# Designing a minibinder against the exonuclease VII large subunit

This site asks a binder to handle several kinds of chemistry at once: a strand with backbone groups available for hydrogen bonding, a nonpolar patch, and a helix bearing lysines and arginine. The target is the exodeoxyribonuclease VII large subunit from Campylobacterales, possibly just one domain of it. All structures and binding effects here are computed, and none is measured.

Target sequence: MHVLSVSEINAQIKALLEATFLQVRVQGEVSNLTIHKVSGHTYFSLKDSQSVIRCVLFKGNANRLKFALKEGQEVVVFGGISVYVPRGDYQINCFEIEPKEIGSLTLALEQLKEKLRLKGYFDEANKLPKPHFPKRVAVITSQNSAAWADMQKIASKRWPMCELVCINTLMQGEGCVQSVVDSIAYADSFHDTKNAFDAIVVARGGGSMEDLYSFNDEKIADAL

Starting binder, 94 residues: RKRVSFPRPLKKKGAKPGVFTIRRPGAKDDPEDNLLFLMFEADLILAAAGVDDDDDEEEFDELAEQLFEAFLEAEAESEDGDVVWTVVVVVVDD

Backbone model:
């Protein structure tokens, strides 16, 4: 075959590119973000300092996003190259999108899992590899405490997919035991709802060691 | 619900004393998910105790691994079900 039509060469390019780039991970900054009103599909460009590539996120996958995609956001896109033959356009057909910090954390968690596996902490013979990250955690503490501020700082850096929700609670003084018990019950009230917590953290810092040991009241332990 | 007490207090110079209790779903779902929760909990407890990763990320990671291993050791004594960890952090004088 010595002479190809335009449609024939675009079809050959489609076949090559789609087979070669069936699944890719691409990091960049979201730009030109548009949601097409009729179809519900999301269109955007993914850029770095030197390059840009167009992306499409079809309505079904857009509805499955666990965060709001925003202009200027750094993300990692998982998808495959798709070629639109009539115009010779190519783009990433996105299957999943994660904030960049989650993507980096996913790699770090895989490395940590391998390290733990080598130390023998897993039953390596039979376990499924795709753990569910904690998404929503209740933190029972004083909202004005340094502990709360420090937890938010670390979680935002190392666990960006996790939402910490402070349940403002009296952590010392008269009535603190009942306040903590009430807060645990409140957190538990979200069980079996879309706002259920994956974990409850009760955090009290400061004060003397004698004050801290008295915080281990049996009523708090029973509520947990 | 099962309660697991941290058998050894974490001692760290400059850390704020504190008692931290975490309740989460038990390890029945997936052992890998359980290990990720343990590391998440270790990071949070260090943060709440005032240990910062801004100055020395490697030291933070070493302390978190120590807490993680202590959690894992303590979990070996627990039964299935929701797991409750209680951690006592103490200040160590110079």
């Amino acid at each position: 075959m010595h002479v190809l039509s335009v449609s024939e060469i675009n079809a050959q390019i489609k076949a090559l590119l789609e087979a070669t780039f069936l699944q890719v991970r691409v990091q960049g900054e979201v730009s030109n973000l548009t949601i097409h009103k009729v179809s519900g599909h999301t269109y955007f460009s993914l850029k770095d300092s030197q390059s840009v590539i167009r992306c499409v996120l079809f309505k079904g996958n857009a509805n499955r996003l666990k965060f709001a995609l925003k202009e200027g956001q750094e993300v990692v896109v998982f998808g495959g190259i798709s070629v639109y033959v009539p115009r010779g356009d190519y783009q990433i057909n996105c299957f999943e999108i994660e904030p960049k910090e989650i993507g980096s954390l996913t790699l770090a968690l895989e490395q940590l899992k391998e390290k733990l596996r080598l130390k023998g902490y897993f039953d390596e013979a039979n376990k499924l590899p795709k753990p569910h990250f904690p998404k929503r955690v209740a933190v029972i503490t004083s909202q004005n405490s340094a502990a709360w501020a420090d937890m938010q700082k670390i979680a935002s850096k190392r666990w960006p997919m996790c939402e910490l929700v402070c349940i403002n609670t009296l952590m010392q003084g008269e009535g603190c035991v009942q306040s903590v018990v009430d807060s645990i019950a409140y957190a538990d009230s979200f069980h079996d709802t879309k706002n259920a917590f994956d974990a409850i953290v009760v955090a009290r810092g400061g004060g003397s060691m004698e004050d801290l040991y008295s915080f281990n009241d049996e009523k708090i332990a029973d509520a947990l | 619900r099962k309660r697991v007490s941290f058998p050894r207090p974490l001692k760290k110079k400059g850390a704020k004393p504190g008692v931290f209790t975490i309740r989460r779903p038990g390890a029945k779902d997936d052992p890998e998910d359980n290990l990720l929760f343990l590391m998440f909990e270790a990071d949070l407890i260090l943060a709440a105790a005032g240990v910062d990763d801004d100055d020395d990320e490697e030291e933070f990671d070493e302390l978190a691994e120590q807490l993680f291993e202590a959690f894992l050791e303590a979990e070996a004594e627990s039964e299935d079900g929701d797991v409750v960890w209680t951690v006592v952090v103490v200040v160590v004088d110079d």

Every change is made to the binder's best version so far, the incumbent.

## The paired strand and the first helix

In trial 1, Val19→Thr seems to leave predicted affinity intact. Both residues hydrogen-bond through the backbone to target Arg204, although threonine loses valine's contact with target Leu212. The backbone pairing may matter more than that contact. The starting design stays.

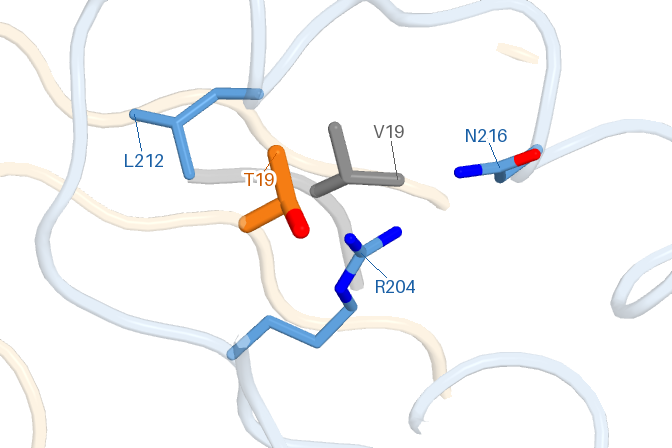
Val19→Thr near target Arg204, Leu212 and Asn216, with the old side chain gray, the new one orange and target residues blue. Here and below, any dashes link polar atoms that lie close in one sampled model; a bond that most other predictions lack is treated as absent in the text.

Trial 2's Glu32→His + Ala47→Tyr variant is predicted to bind far less tightly than the incumbent. Glu32 had a salt bridge to target Lys113, and Ala47 sat against target Asp150, Met151 and Ile154. The variant cannot be placed reliably. Tyrosine may be too large for alanine's space, but the lost charge could also contribute.

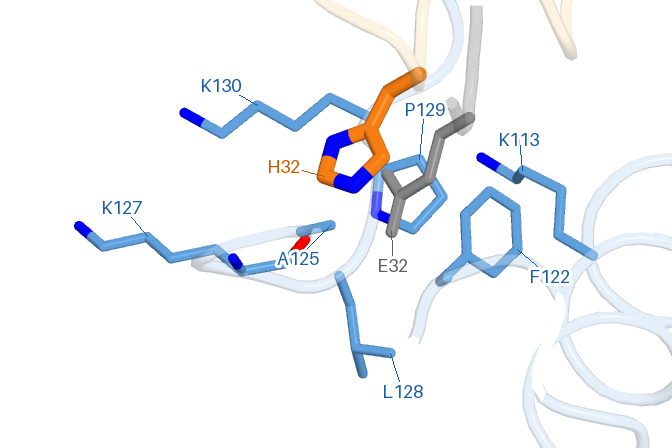
Glu32→His near target Lys113, Phe122 and Pro129.

Should the binder carry Leu44→Met + Asp54→Asn, as in trial 3, its affinity is expected to hold steady. Flexible Met44 extends leucine's contact with target Met151 to Ile154 and Ala155, while neutral Asn54 gives up salt bridges to target Lys153 and Lys157. These effects may cancel, or both may be small. Neither change is kept.

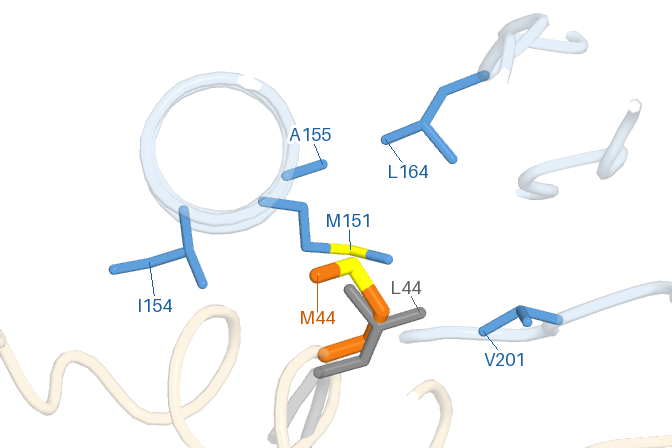
Leu44→Met among target Met151, Ile154 and Ala155.

In trial 4, Pro25→Arg appears to enhance predicted affinity. Proline, just past the binder's pairing strand, only grazed target Asp198. Arginine rests against that residue and forms a backbone hydrogen bond with it. Proline lacks an amide hydrogen and restricts the chain, so removing it plausibly lets the pairing extend. This variant becomes the incumbent.

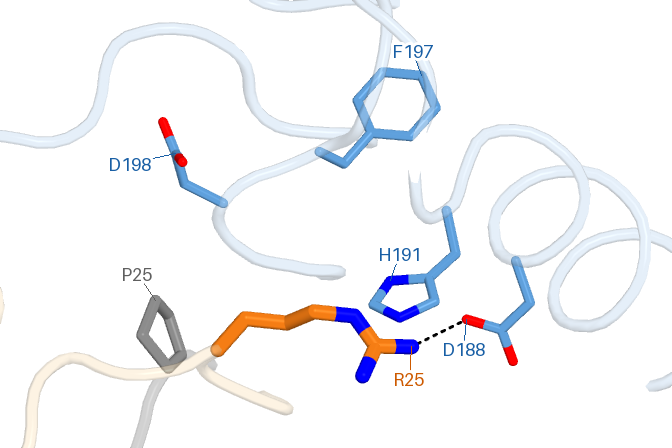
Pro25→Arg beside target Asp188, His191, Phe197 and Asp198.

Trial 5's Glu32→Asp + Phe37→Trp variant is modelled as binding about as tightly as the incumbent. Tryptophan keeps phenylalanine's contacts with target Pro134, Asp198 and Ala199 and adds Phe133. The shorter Asp32 loses a marginal contact with target Pro129. The extra aromatic surface brings no net benefit in this pair, which is set aside.

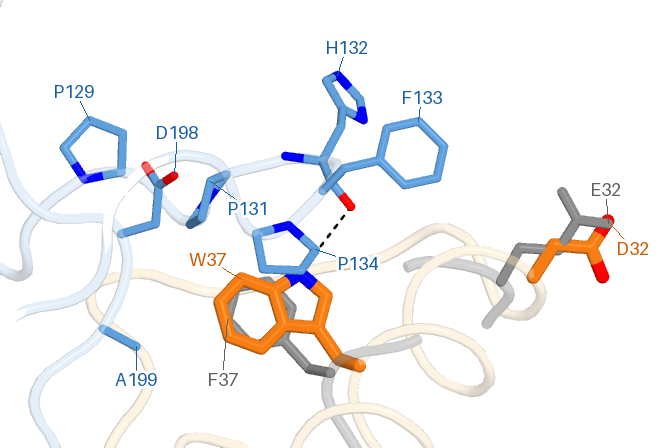
Phe37→Trp and Glu32→Asp near target Pro129, Phe133, Pro134 and Asp198.

## The helices and the acidic loop

With Leu44→Phe + Glu65→Arg in trial 6, affinity is expected to fall. Phe44 keeps target Met151 and also reaches Ala155, Trp159 and Leu164, while position 65 has no stable contact before or after. A rigid ring might crowd the patch, or the charge reversal might be unfavorable near the target's lysines. The contacts alone do not explain the loss.

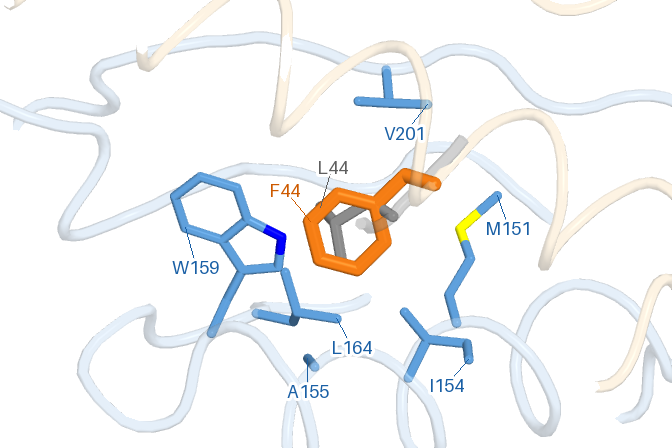
Leu44→Phe among target Met151, Ala155, Trp159 and Leu164.

In trial 7, Asp53→Glu + Phe68→Val seems to enhance predicted affinity. In the incumbent, Asp53 only brushes target Arg158, whereas Glu53 lies against Ile154 and forms salt bridges with Lys157 and Arg158. Val68 touches target Leu112, where phenylalanine had no lasting partner. Glutamate's extra reach is an attractive explanation, but either change could contribute, and both are carried forward.

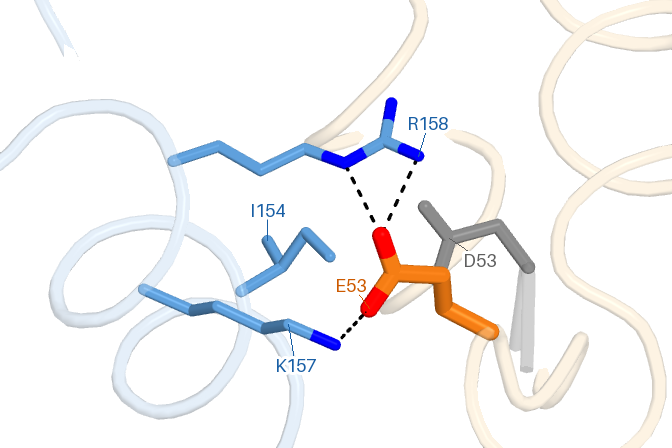
Asp53→Glu by target Ile154, Lys157 and Arg158, with the old binder overlaid on the new pose.

Trial 8's Phe37→Lys + Leu44→Arg variant is predicted to bind far more weakly than the incumbent. Phe37 had covered target Pro134, Asp198 and Ala199, and Leu44 met target Met151. No trustworthy pose emerges. Burying positive charges against largely nonpolar surface is probably costly, though the blame cannot be divided.

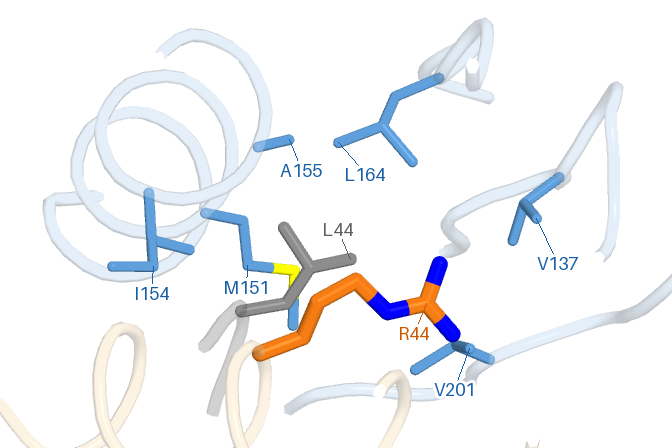
Leu44→Arg near target Val137, Met151, Ile154 and Leu164.

## The strand and its surroundings

Give the binder Arg23→Lys + Phe37→Val, as in trial 9, and its affinity is expected to fall sharply. Lys23 preserves arginine's salt bridge to target Asp188 and its hydrogen bonds to Ile200 and Leu224. Val37, however, loses the ring's contacts, the pose moves, and binder Asp33 loses its hydrogen bonds to target His132. That points toward the missing ring, without isolating it.

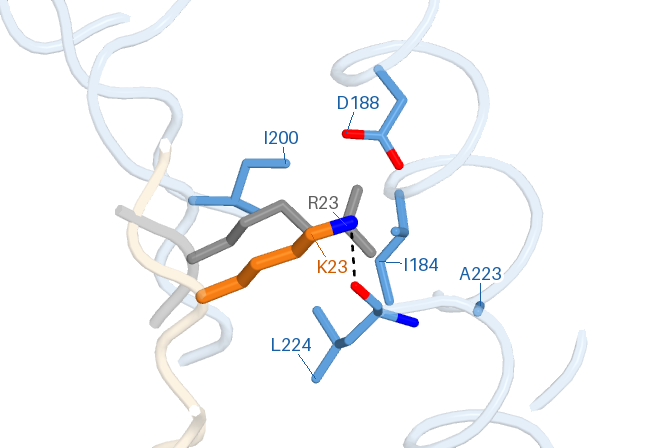
Arg23→Lys near target Asp188, Ile200 and Leu224.

In trial 10, Gly18→Lys + Asp61→Glu appears to leave predicted affinity intact. Like glycine, Lys18 only skims target Arg204, Gly205 and Leu212. Glu61 loses aspartate's salt bridge to target Arg158, so lengthening an acid does not always improve its contacts. The incumbent stays.

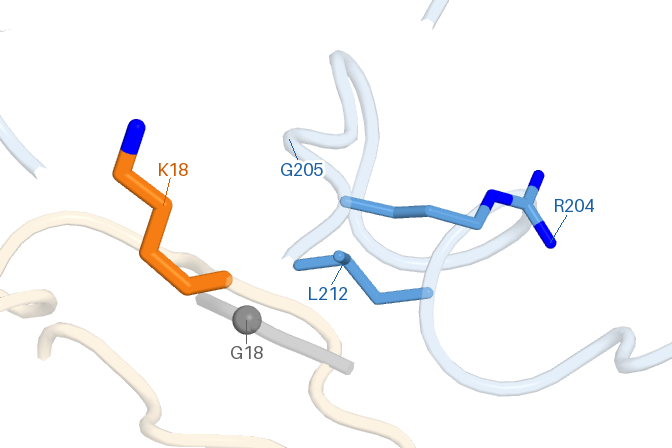
Gly18→Lys beside target Arg204, Gly205 and Leu212.

Trial 11's Lys16→Arg + Phe37→Trp variant is predicted to bind more tightly than the incumbent. Lys16 hardly reached target Ala146, while Arg16 rests on it and forms a salt bridge with Asp150. Trp37 again adds target Phe133, and now also hydrogen-bonds to the backbone of His132. Since tryptophan brought no net gain in trial 5, Arg16 may be important, but the background and partner change differ. Both changes are kept.

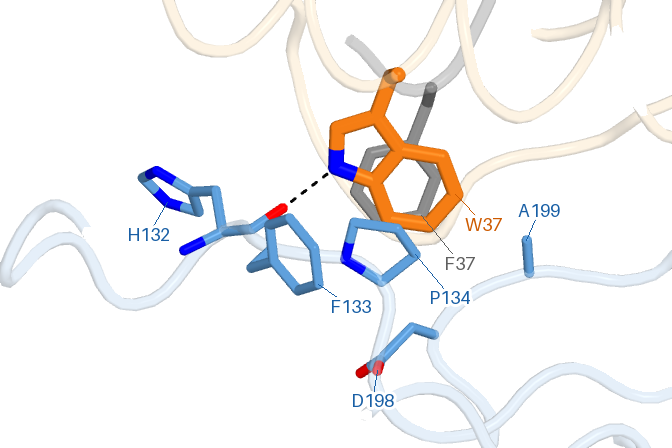
Phe37→Trp among target His132, Phe133, Pro134, Asp198 and Ala199.

## The binder's loops and strands

Should the binder carry Asp54→Glu, as in trial 12, its predicted affinity holds steady. Aspartate paired with target Lys153 and Lys157. Glutamate retains only Lys153, which binder Asp52 releases. As trial 3 also suggests, the exact pairing here seems negotiable. Asp54 stays.

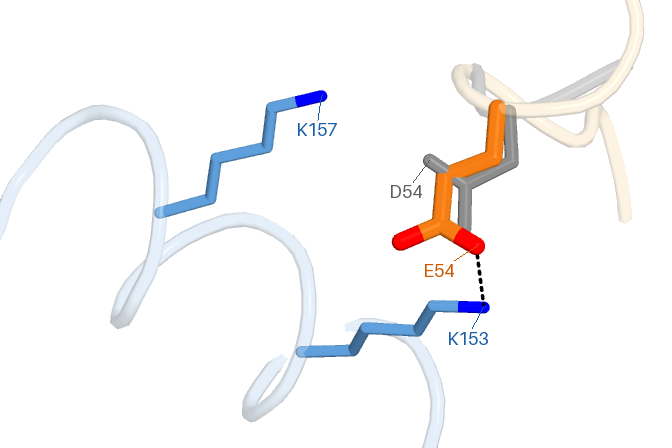
Asp54→Glu by target Lys153 and Lys157, with the old binder overlaid on the new pose.

In trial 13, Arg8→Leu + Asp30→Ser seems to leave predicted affinity unchanged. Neither loop position holds a steady target contact before or after, which probably explains the tolerance. The pair is not adopted.

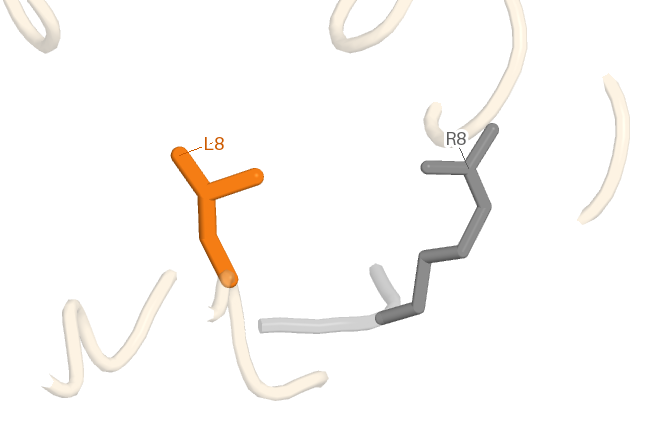
Arg8→Leu, with the old binder overlaid on the new pose and no target residue close enough to draw.

Trial 14's Ser5→Thr + Val19→Thr variant is expected to bind about as tightly as the incumbent. Position 5 stays out of steady contact. Thr19 keeps the backbone bond to target Arg204, this time retaining Leu212 and adding Phe215. As in trial 1, either β-branched residue appears to suit the strand, and the incumbent stands.

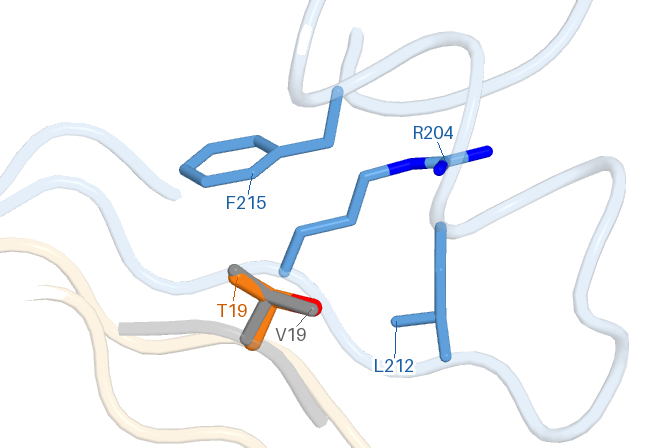
Val19→Thr near target Arg204, Leu212 and Phe215, with the old binder overlaid on the new pose.

## The helix face against target Trp159

With Phe40→Ile + Asp43→Gln in trial 15, affinity is expected to fall. Ile40 still touches target Pro134 and Trp159 but cannot match the ring's reach to Val137 and Cys162. Gln43 keeps the hydrogen bond to target Trp159 but forfeits the salt bridge to Arg158. Poorer filling, lost charge or both could be responsible.

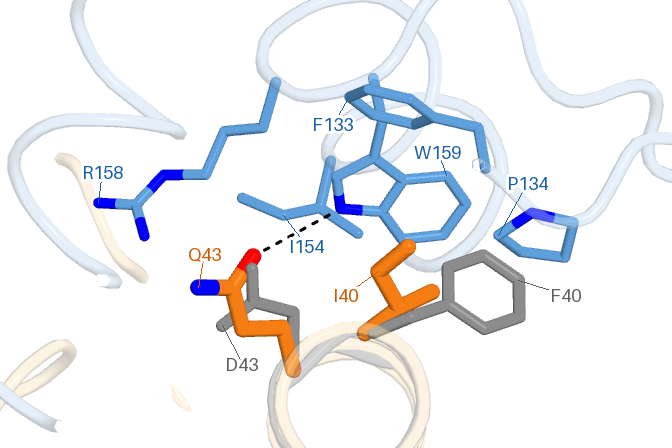
Phe40→Ile and Asp43→Gln near target Pro134, Arg158 and Trp159, with the old binder overlaid on the new pose.

## What this target wants

The best design comes from trial 11 and carries Lys16→Arg + Pro25→Arg + Phe37→Trp + Asp53→Glu + Phe68→Val. It is predicted to bind far better than the start, with a confidently modelled interface.

Final binder: RKRVSFPRPLKKKGARPGVFTIRRRGAKDDPEDNLLWLMFEADLILAAAGVDEDDDEEEFDELAEQLVEAFLEAEAESEDGDVVWTVVVVVVDD

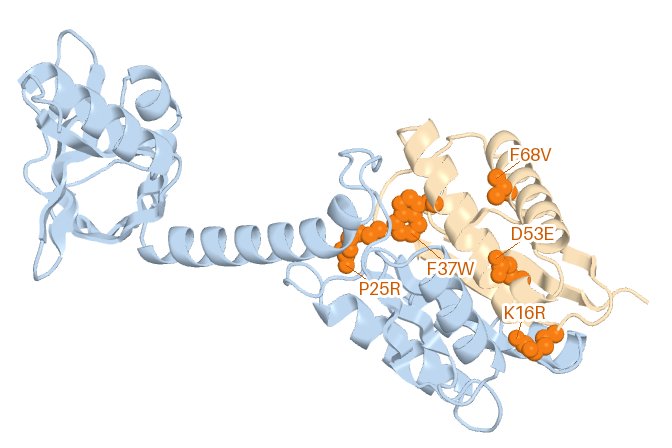
The final complex, with the target pale blue, the binder pale orange and side chains that differ from the start as orange spheres.

The predictions favor a strand whose residues 19, 21 and 23 pair with the backbone of target Arg204, Val202 and Ile200. Arginine in place of proline at binder position 25 extends that pairing to target Asp198, and is the only improvement traceable to a single change.

On the binder's first helix, they favor aromatic rings at 37 and 40 around target Pro134, leucine or methionine at 44 against target Met151, and alanine at 47. Around this core, the preferred design matches charges: binder Arg16 and Arg23 meet target Asp150 and Asp188, while binder Asp43, Glu53 and their acidic neighbors face target Lys153, Lys157 and Arg158.

The things to avoid are inferred from paired changes, so they are less certain: shrinking the rings at 37 or 40, putting positive charge at 37 or 44, adding a ring at 44 or 47, and neutralizing Asp43.